# Side-chain swaps in a nanobody against a Caldisphaera regulator

A lone phenylalanine was the only aromatic residue in the site this nanobody covered on its target, a putative transcriptional regulator from Caldisphaera. Around it lay a helical surface mixing polar and nonpolar groups, two strand arginines and a loop with adjacent prolines.

Target sequence: MSQDKCELTQNLWEKLAKKWTLAVVYNLGKSNGSGFNELKNNIGNISPSSLVERLTELESMGIIKREVIPNKPPRVLYKLTKKGEELYNILDQLVSWYLKNSEVIIGNKEIA

Starting nanobody: EVQLVESGGGLVQAGGSLRLSCVASGIDISDDALAWYRQPPGNERDWVATIFQDETEYADSVKGRFTVSRDNAKNTLYLQMNSLEPEDTATYYCWDINYNIWGQGTLVTVSS

The two are predicted to dock like this:
């Protein structure tokens, strides 16, 4: 394995394995853009400073982008890039695998 | 026009106190995530504190000495800085995370 590939892969995993990072990507993939408050509420127990850090890192990696909606005042939405959508599709498969192999009942299953 | 304007900076002796204000105009900050950052001379901008609803969070270096708060009726964010140290010398900026709007900064100088 080339030294460049090993280092790049390890660095990528270190960034993606941070708490909340994949939750941010996953939640953005389920929407057509989210503002800061909506995203924080959807993830739940993430602190504002942690969310800022994760968004900044994901933007620097080209996984998400910040879009300014021309309102009065302007609004900021976070969206997945094309690269981010590819990552989301992988995460969605991982979630599906986990749910098949888990006793957790998901919310789309009807409860009598 | 949307603006954040910081004030309250100045020269203070070590061990002293200052209160910074950040007055918002053109937006209502009541539901926003708001933060204080600081930029020491010749250094990068560092996170100081964040407030969102009733949730506050502080950098380790200022915890116990600084208090972030807001007065929604005055559309103003505050930073109470106690037990100031020379290492607290910086330009302090307020940031509305939701709108991605920064103030112009206020200089705090702490002399030993």
């Amino acid at each position: 394995m080339s030294q460049d590939k090993c280092e790049l892969t390890q660095n990528l995993w270190e960034k993606l394995a941070k708490k909340w990072t994949l939750a941010v990507v996953y939640n953005l993939g389920k929407s057509n853009g989210s503002g800061f408050n909506e995203l924080k509420n959807n993830i739940g127990n993430i602190s504002p400073s942690s969310l800022v850090e994760r968004l900044t890192e994901l933007e620097s990696m080209g996984i998400i982008k910040r879009e300014v909606i021309p309102n009065k005042p302007p609004r900021v939405l976070y969206k997945l890039t094309k690269k981010g959508e590819e990552l989301y599709n992988i995460l969605d498969q991982l979630v599906s695998w986990y749910l098949k192999n888990s006793e957790v009942i998901i919310g789309n299953k009807e409860i009598a | 026009e949307v603006q954040l304007v910081e004030s309250g900076g100045g020269l203070v002796q070590a061990g002293g106190s200052l209160r910074l204000s950040c007055v918002a105009s053109g937006i209502d900050i009541s539901d926003d995530a708001l933060a204080w950052y600081r930029q020491p001379p010749g250094n990068e901008r560092d996170w100081v504190a964040t407030i969102f609803q009733d949730e506050t969070e502080y950098a380790d270096s200022v915890k116990g000495r600084f208090t972030v708060s807001r007065d929604n009726a005055k559309n103003t964010l505050y930073l109470q800085m106690n037990s100031l140290e020379p290492e607290d010398t910086a330009t302090y900026y307020c940031w509305d995370i939701n709108y991605n709007i920064w103030g112009q900064g206020t200089l705090v100088t702490v002399s030993s």

All structures and binding outcomes here were computed, and none was measured in an assay. Numbering runs sequentially along each chain and follows no antibody scheme. Each variant was built on and compared with the incumbent, the best design up to that point.

## Aspartate 31 to threonine, phenylalanine 52 to tyrosine, glutamate 57 to leucine

The binder's Asp31 made a backbone hydrogen bond to target Asn37. Its Phe52 lay against target Asn37, Lys40 and Pro48, while its Glu57 hydrogen-bonded to target Ser47 and Ser49. Predicted binding was far weaker, with no reliable placement. Leucine cannot keep the serine bonds, a plausible cost, though the swaps were not separated.

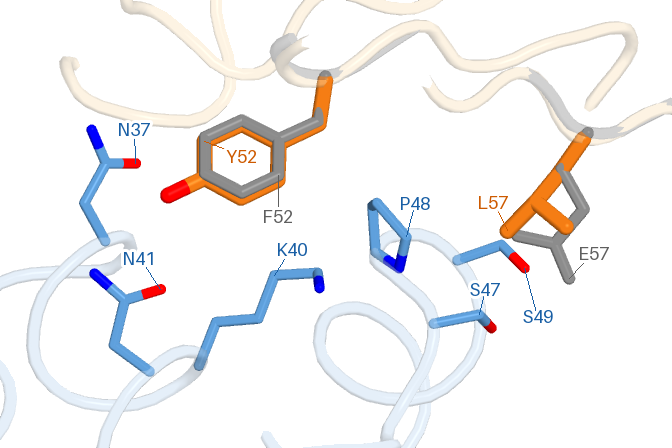
Tyr52 and Leu57 overlaid on the earlier pose near target Asn37, Lys40, Ser47 and Ser49, with old side chains gray, new ones orange and target residues blue. In every panel, a dashed line is a polar contact in that particular model; a bond that most other predictions lack is treated as absent in the text.

## Glutamate 57 to histidine

In CDR2, Glu57 engaged both target serines, including the backbone of Ser49. Histidine was predicted to weaken binding, and the pose became uncertain. Its ring can hydrogen-bond but probably could not match a carboxylate's geometry.

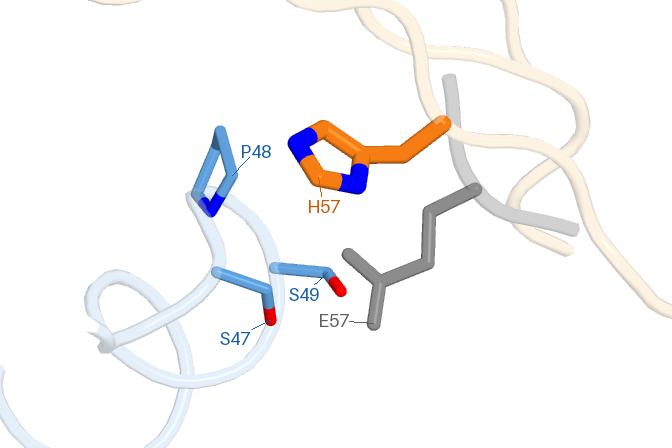
Glutamate 57 to histidine, beside target Ser47, Pro48 and Ser49.

## Alanine 33 to valine, glutamate 57 to lysine, tyrosine 99 to lysine

The binder's Ala33 touched target Phe36, Glu57 held the serines, and Tyr99 rested on target Pro73 and Pro74. Predicted affinity decreased sharply. No dependable pose emerged, and any of these swaps could have contributed.

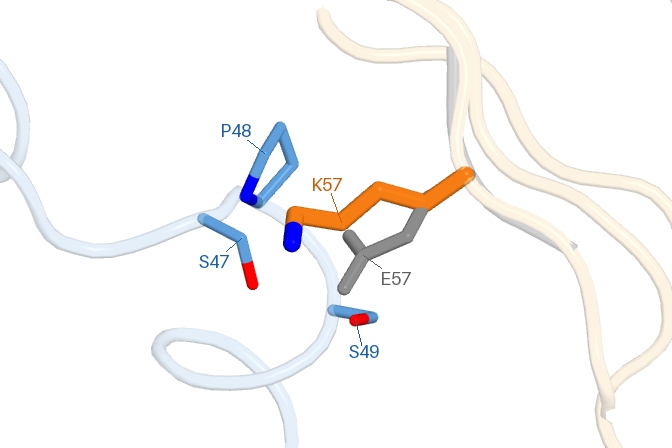
Glutamate 57 to lysine, overlaid on the earlier pose by target Ser47 and Ser49.

## Phenylalanine 52 to tyrosine

The binder's Phe52 covered target Asn37, Lys40 and Pro48. Adding a hydroxyl left predicted binding essentially unchanged, so the incumbent stayed. Tyrosine kept the same neighbours, suggesting that the shared ring did the work.

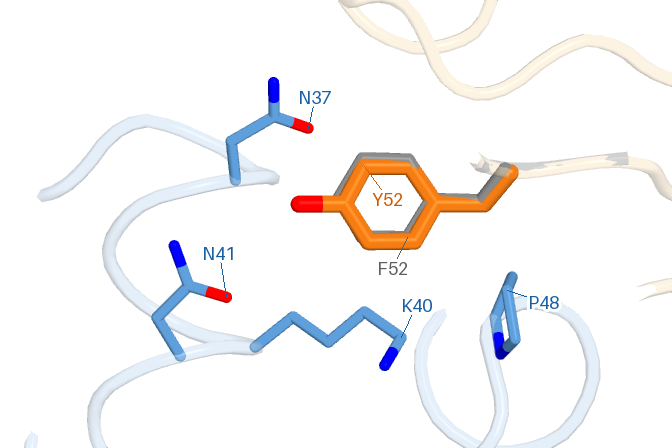
Phenylalanine 52 to tyrosine, among target Asn37, Lys40, Asn41 and Pro48.

## Glutamate 55 to aspartate

The binder's Glu55 formed a salt bridge with target Lys40 and touched Pro48. Aspartate was disfavored by the calculation. Its placement was unresolved, but being a carbon shorter, it may have reached the lysine poorly.

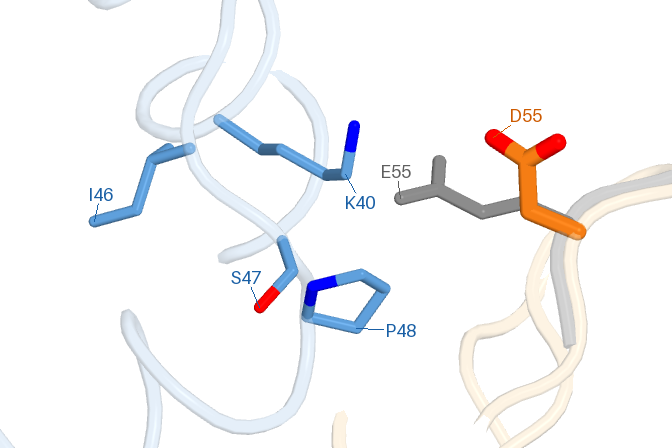
Glutamate 55 to aspartate, near target Lys40 and Pro48.

## Phenylalanine 52 to tyrosine, glutamate 55 to aspartate, tyrosine 99 to asparagine

The binder's Phe52 and Glu55 shared target Lys40 and Pro48, while Tyr99 met the proline loop. Predicted binding was weaker and the pose doubtful. Asp55 alone had a similar effect, leaving the role of Asn99 unclear.

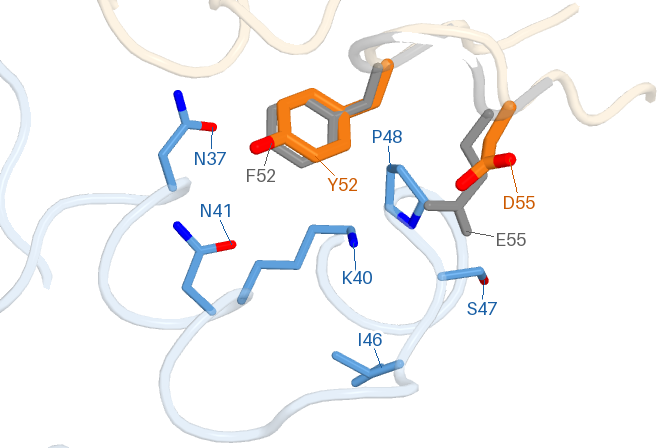
Tyr52 and Asp55 of the binder, near target Asn37, Lys40 and Pro48.

## Glutamate 57 to isoleucine

This swap put a branched hydrocarbon where Glu57 had bonded to the target serines. Predicted affinity fell steeply, and the complex could not be modelled with confidence. Isoleucine presumably left the hydroxyls and backbone without a partner.

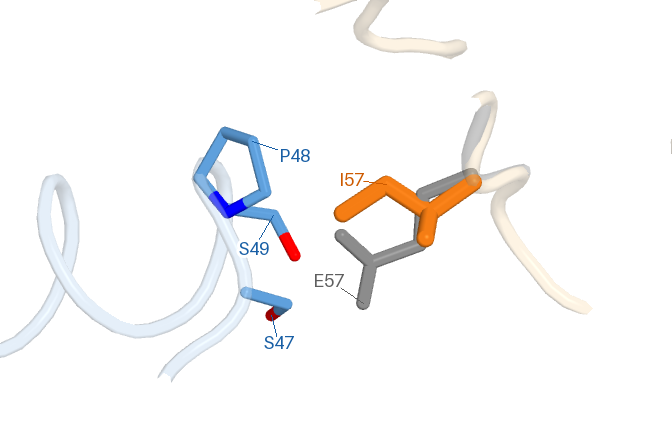
Glutamate 57 to isoleucine, overlaid on the earlier pose by target Ser47 and Ser49.

## Phenylalanine 52 to glutamate

An acid replaced the ring lying across target Asn37, Lys40 and Pro48. The swap was predicted to weaken binding and gave no trustworthy pose. Despite the nearby lysine, nonpolar contact seemed more useful here than charge.

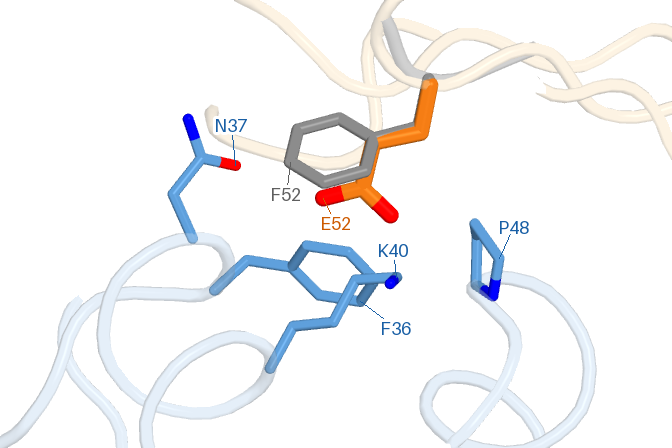
Phenylalanine 52 to glutamate, overlaid on the earlier pose by target Phe36, Asn37, Lys40 and Pro48.

## Glutamate 57 to lysine

Here only the charge reversal at Glu57, partner of the target serines, was made. The calculation strongly disfavored it and left the pose unsettled. Lysine's ammonium group cannot accept hydrogen bonds, and this swap could by itself account for the earlier loss with Val33 and Lys99.

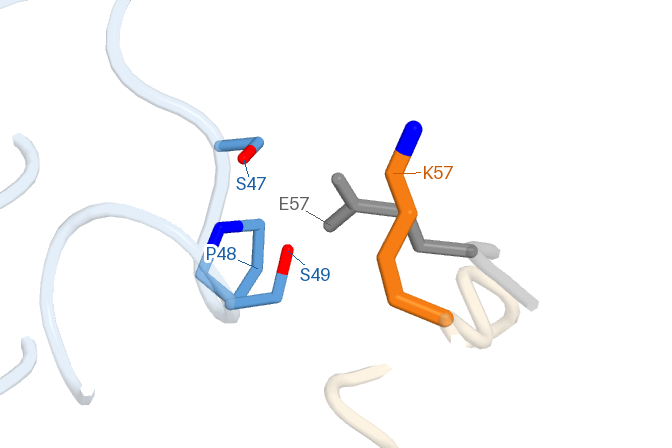
Glutamate 57 to lysine, facing target Ser47, Pro48 and Ser49.

## Tyrosine 99 to histidine

In CDR3, Tyr99 leaned on target Pro73 and Pro74. With histidine, predicted affinity increased, and the variant became the incumbent. His99 touched only Pro73. A smaller side chain may have suited the loop, but the contacts did not explain the gain.

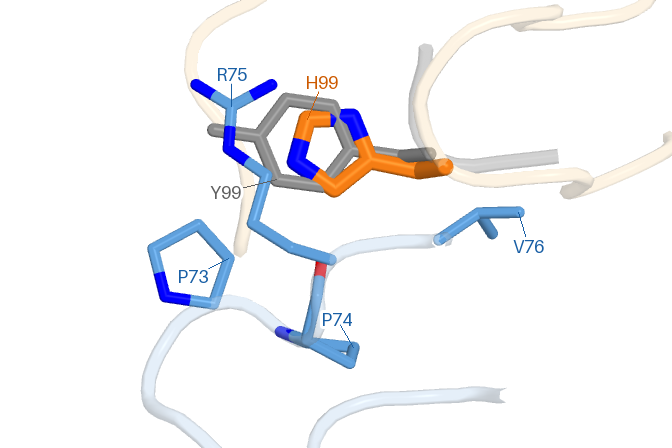
Tyrosine 99 to histidine, beside target Pro73, Pro74, Arg75 and Val76.

## Aspartate 31 to alanine, isoleucine 97 to threonine, asparagine 98 to serine

The binder's Asp31 and Asn98 both hydrogen-bonded to target Asn37, and Ile97 sat against target Phe36 and Val52. Predicted binding was much weaker, with no credible pose. Polar threonine may have suited that hydrophobic patch poorly, but its effect was not isolated.

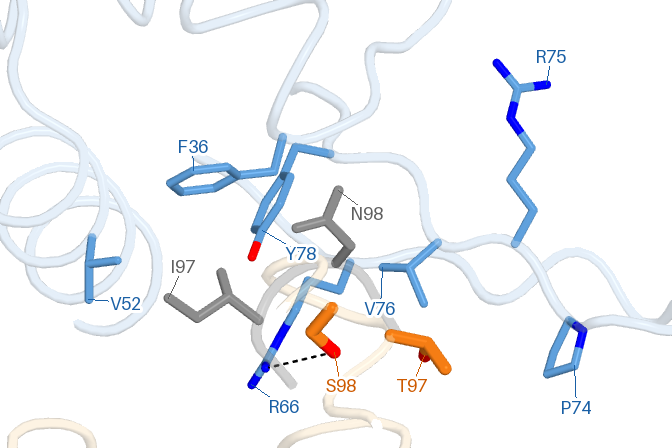
Thr97 and Ser98 of the binder, near target Phe36, Val52, Arg75 and Val76.

## Isoleucine 27 to phenylalanine, glutamate 57 to threonine, histidine 99 to glutamine

The binder's Ile27 and His99 both touched target Pro73, while Glu57 held the serines. The combination was heavily disfavored by the calculation and could not be placed reliably. Given the earlier results, losing Glu57 was the leading suspect.

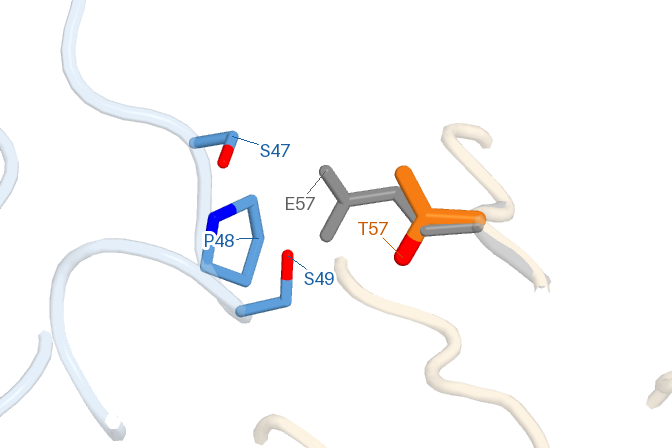
Glutamate 57 to threonine, overlaid on the earlier pose by target Ser47 and Ser49.

## Threonine 50 to tyrosine

The binder's Thr50 only grazed target Pro48 and Ser49. Tyrosine was predicted to weaken binding greatly, and the pose was uncertain. The large ring may have lacked room among this incumbent's side chains, including Phe52.

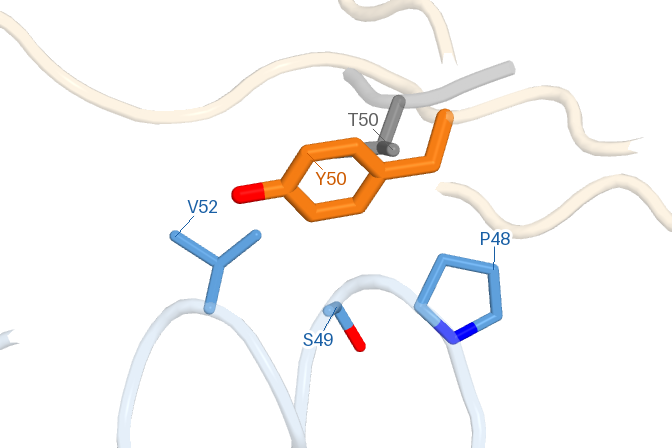
Threonine 50 to tyrosine, near target Pro48, Ser49 and Val52.

## Glutamate 55 to aspartate, with His99 present

In this incumbent, Glu55 still paired with target Lys40. Shortening it again decreased predicted affinity and left the placement in doubt. The repeat supported the idea that reach mattered as well as charge.

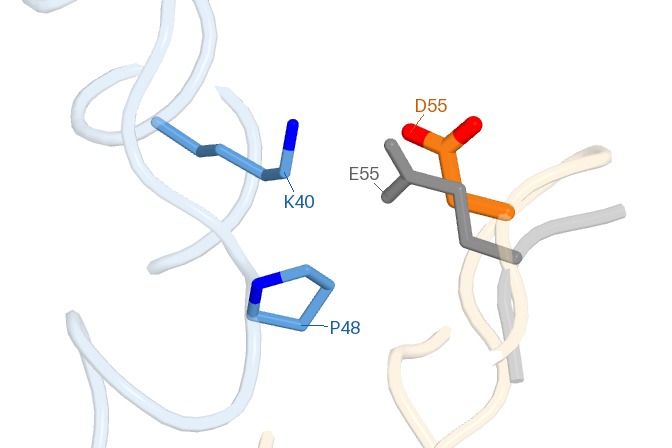
Glutamate 55 to aspartate, by target Lys40 and Pro48.

## Glutamate 55 to tyrosine

A neutral ring replaced the binder's salt-bridge partner for target Lys40. Predicted binding was far weaker, without a convincing pose. The loss exceeded that with aspartate, probably because the charge was gone too.

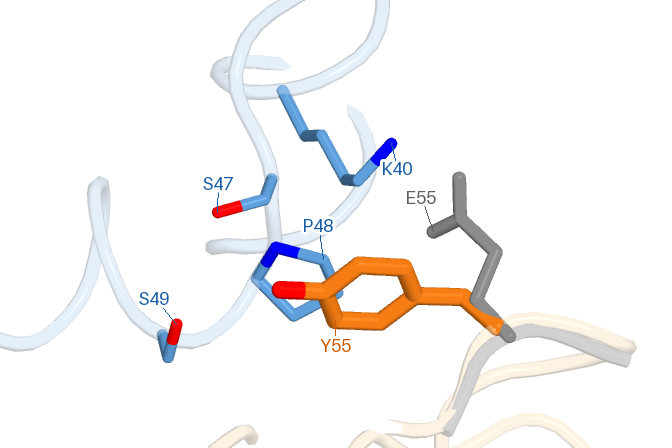
Glutamate 55 to tyrosine, overlaid on the earlier pose by target Lys40 and Pro48.

## Threonine 50 to valine, phenylalanine 52 to isoleucine, isoleucine 97 to valine

The binder's Thr50 brushed target Pro48 and Ser49, Phe52 covered Asn37, Lys40 and Pro48, and Ile97 met target Phe36 and Val52. Predicted affinity dropped substantially. No firm pose resulted, though the short, branched replacements may together have left gaps.

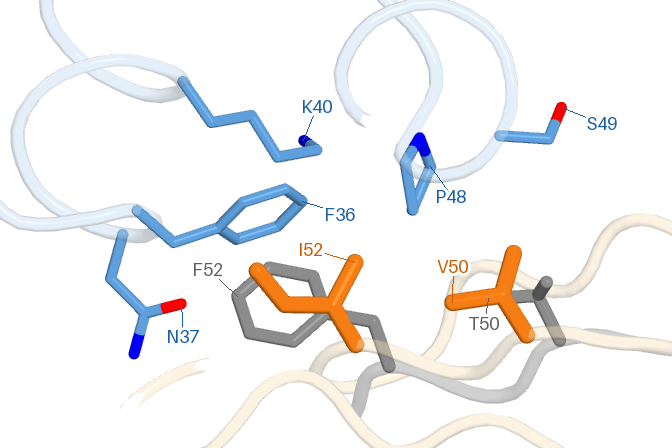
Val50 and Ile52 of the binder, near target Phe36, Asn37, Lys40 and Pro48.

## Glutamate 57 to threonine

A small hydroxyl side chain replaced Glu57 opposite the target serines. The calculation strongly disfavored it and gave no secure placement. Polarity alone seemed insufficient without the carboxylate and its reach. This swap could also explain the loss seen with Phe27 and Gln99.

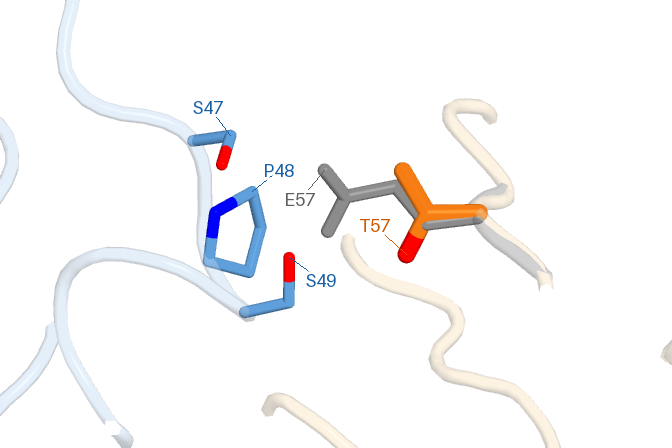
Glutamate 57 to threonine, overlaid on the earlier pose by target Ser47, Pro48 and Ser49.

## Asparagine 100 to aspartate

The incumbent's Asn100 touched and hydrogen-bonded to target Arg66. Aspartate was predicted to strengthen binding and was carried forward with His99. It formed a salt bridge with Arg66, and the binder's Val2 gained contact with target Pro73. Adding complementary charge with little change of shape was the likely benefit.

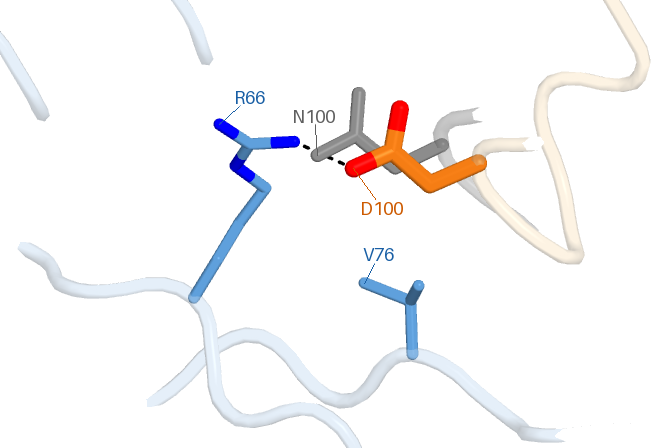
Asparagine 100 to aspartate, beside target Arg66 and Val76.

## Threonine 50 to tyrosine, phenylalanine 52 to methionine, histidine 99 to methionine

The binder's Thr50 hardly reached target Pro48 and Ser49, Phe52 lay on Asn37, Lys40 and Pro48, and His99 touched Pro73. Predicted binding was stronger, and all three swaps were kept.

Tyr50 now spanned target Pro48, Ser49 and Val52, Met52 contacted Phe36, Asn37 and Lys40, and Met99 stayed on Pro73. The binder's Asp32 gained a salt bridge with target Arg75. Meanwhile its Val2 left Pro73, Ile97 lost target Val52, and Asn98 lost its bond to Asn37.

Flexible Met52 may have made room for the tyrosine that was disfavored beside Phe52. However, Met99 and Asp100 also differed from that earlier variant, so no single swap could be credited.

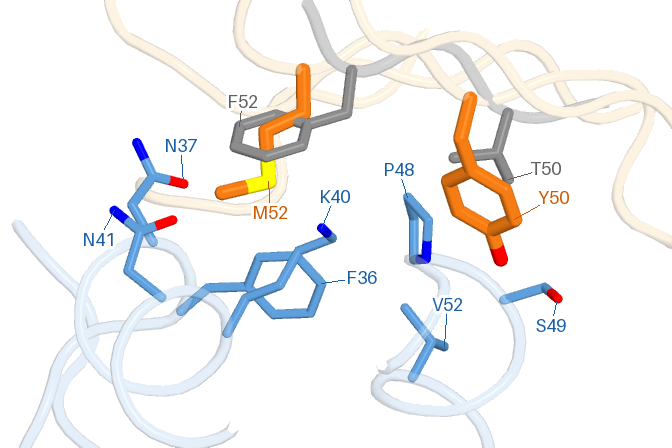
Tyr50 and Met52 of the binder, against target Phe36, Asn37, Lys40, Pro48, Ser49 and Val52.

## What the predictions favored

The best design carried Tyr50, Met52, Met99 and Asp100. Its predicted binding was far stronger than the start's, with a moderately confident interface.

Final nanobody: EVQLVESGGGLVQAGGSLRLSCVASGIDISDDALAWYRQPPGNERDWVAYIMQDETEYADSVKGRFTVSRDNAKNTLYLQMNSLEPEDTATYYCWDINMDIWGQGTLVTVSS

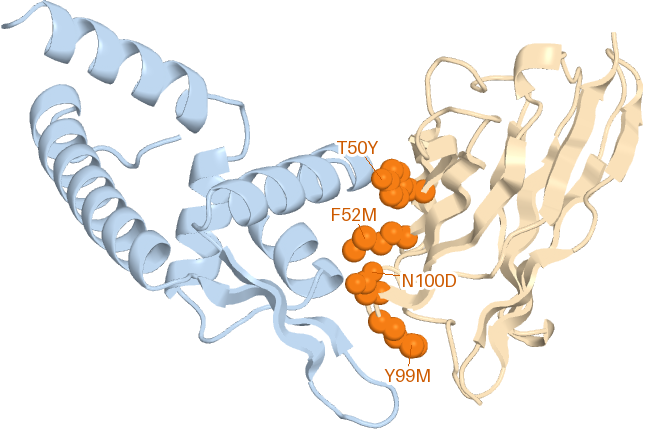
The final complex, with the target pale blue, the binder pale orange and side chains that differ from the start as orange spheres.

The predictions favored acids facing the target's polar groups: Glu57 at Ser47 and Ser49, full-length Glu55 at Lys40, and Asp100 at Arg66. Asp32 also paired with target Arg75, though it was never varied.

Nonpolar contacts carried much of the rest. The binder's Ala33, Met52 and Ile97 met target Phe36, its Tyr50 and Trp95 covered target Val52, and its Ile27 and Met99 rested on Pro73. At binder position 99, histidine was preferred to tyrosine, while methionine was tried only in combination.

The calculations argued against replacing Glu57, shortening or neutralizing Glu55, and putting an acid at binder position 52. They also argued for treating binder positions 50 and 52 together, since Tyr50 was disfavored beside Phe52 and favored only in the combination containing Met52.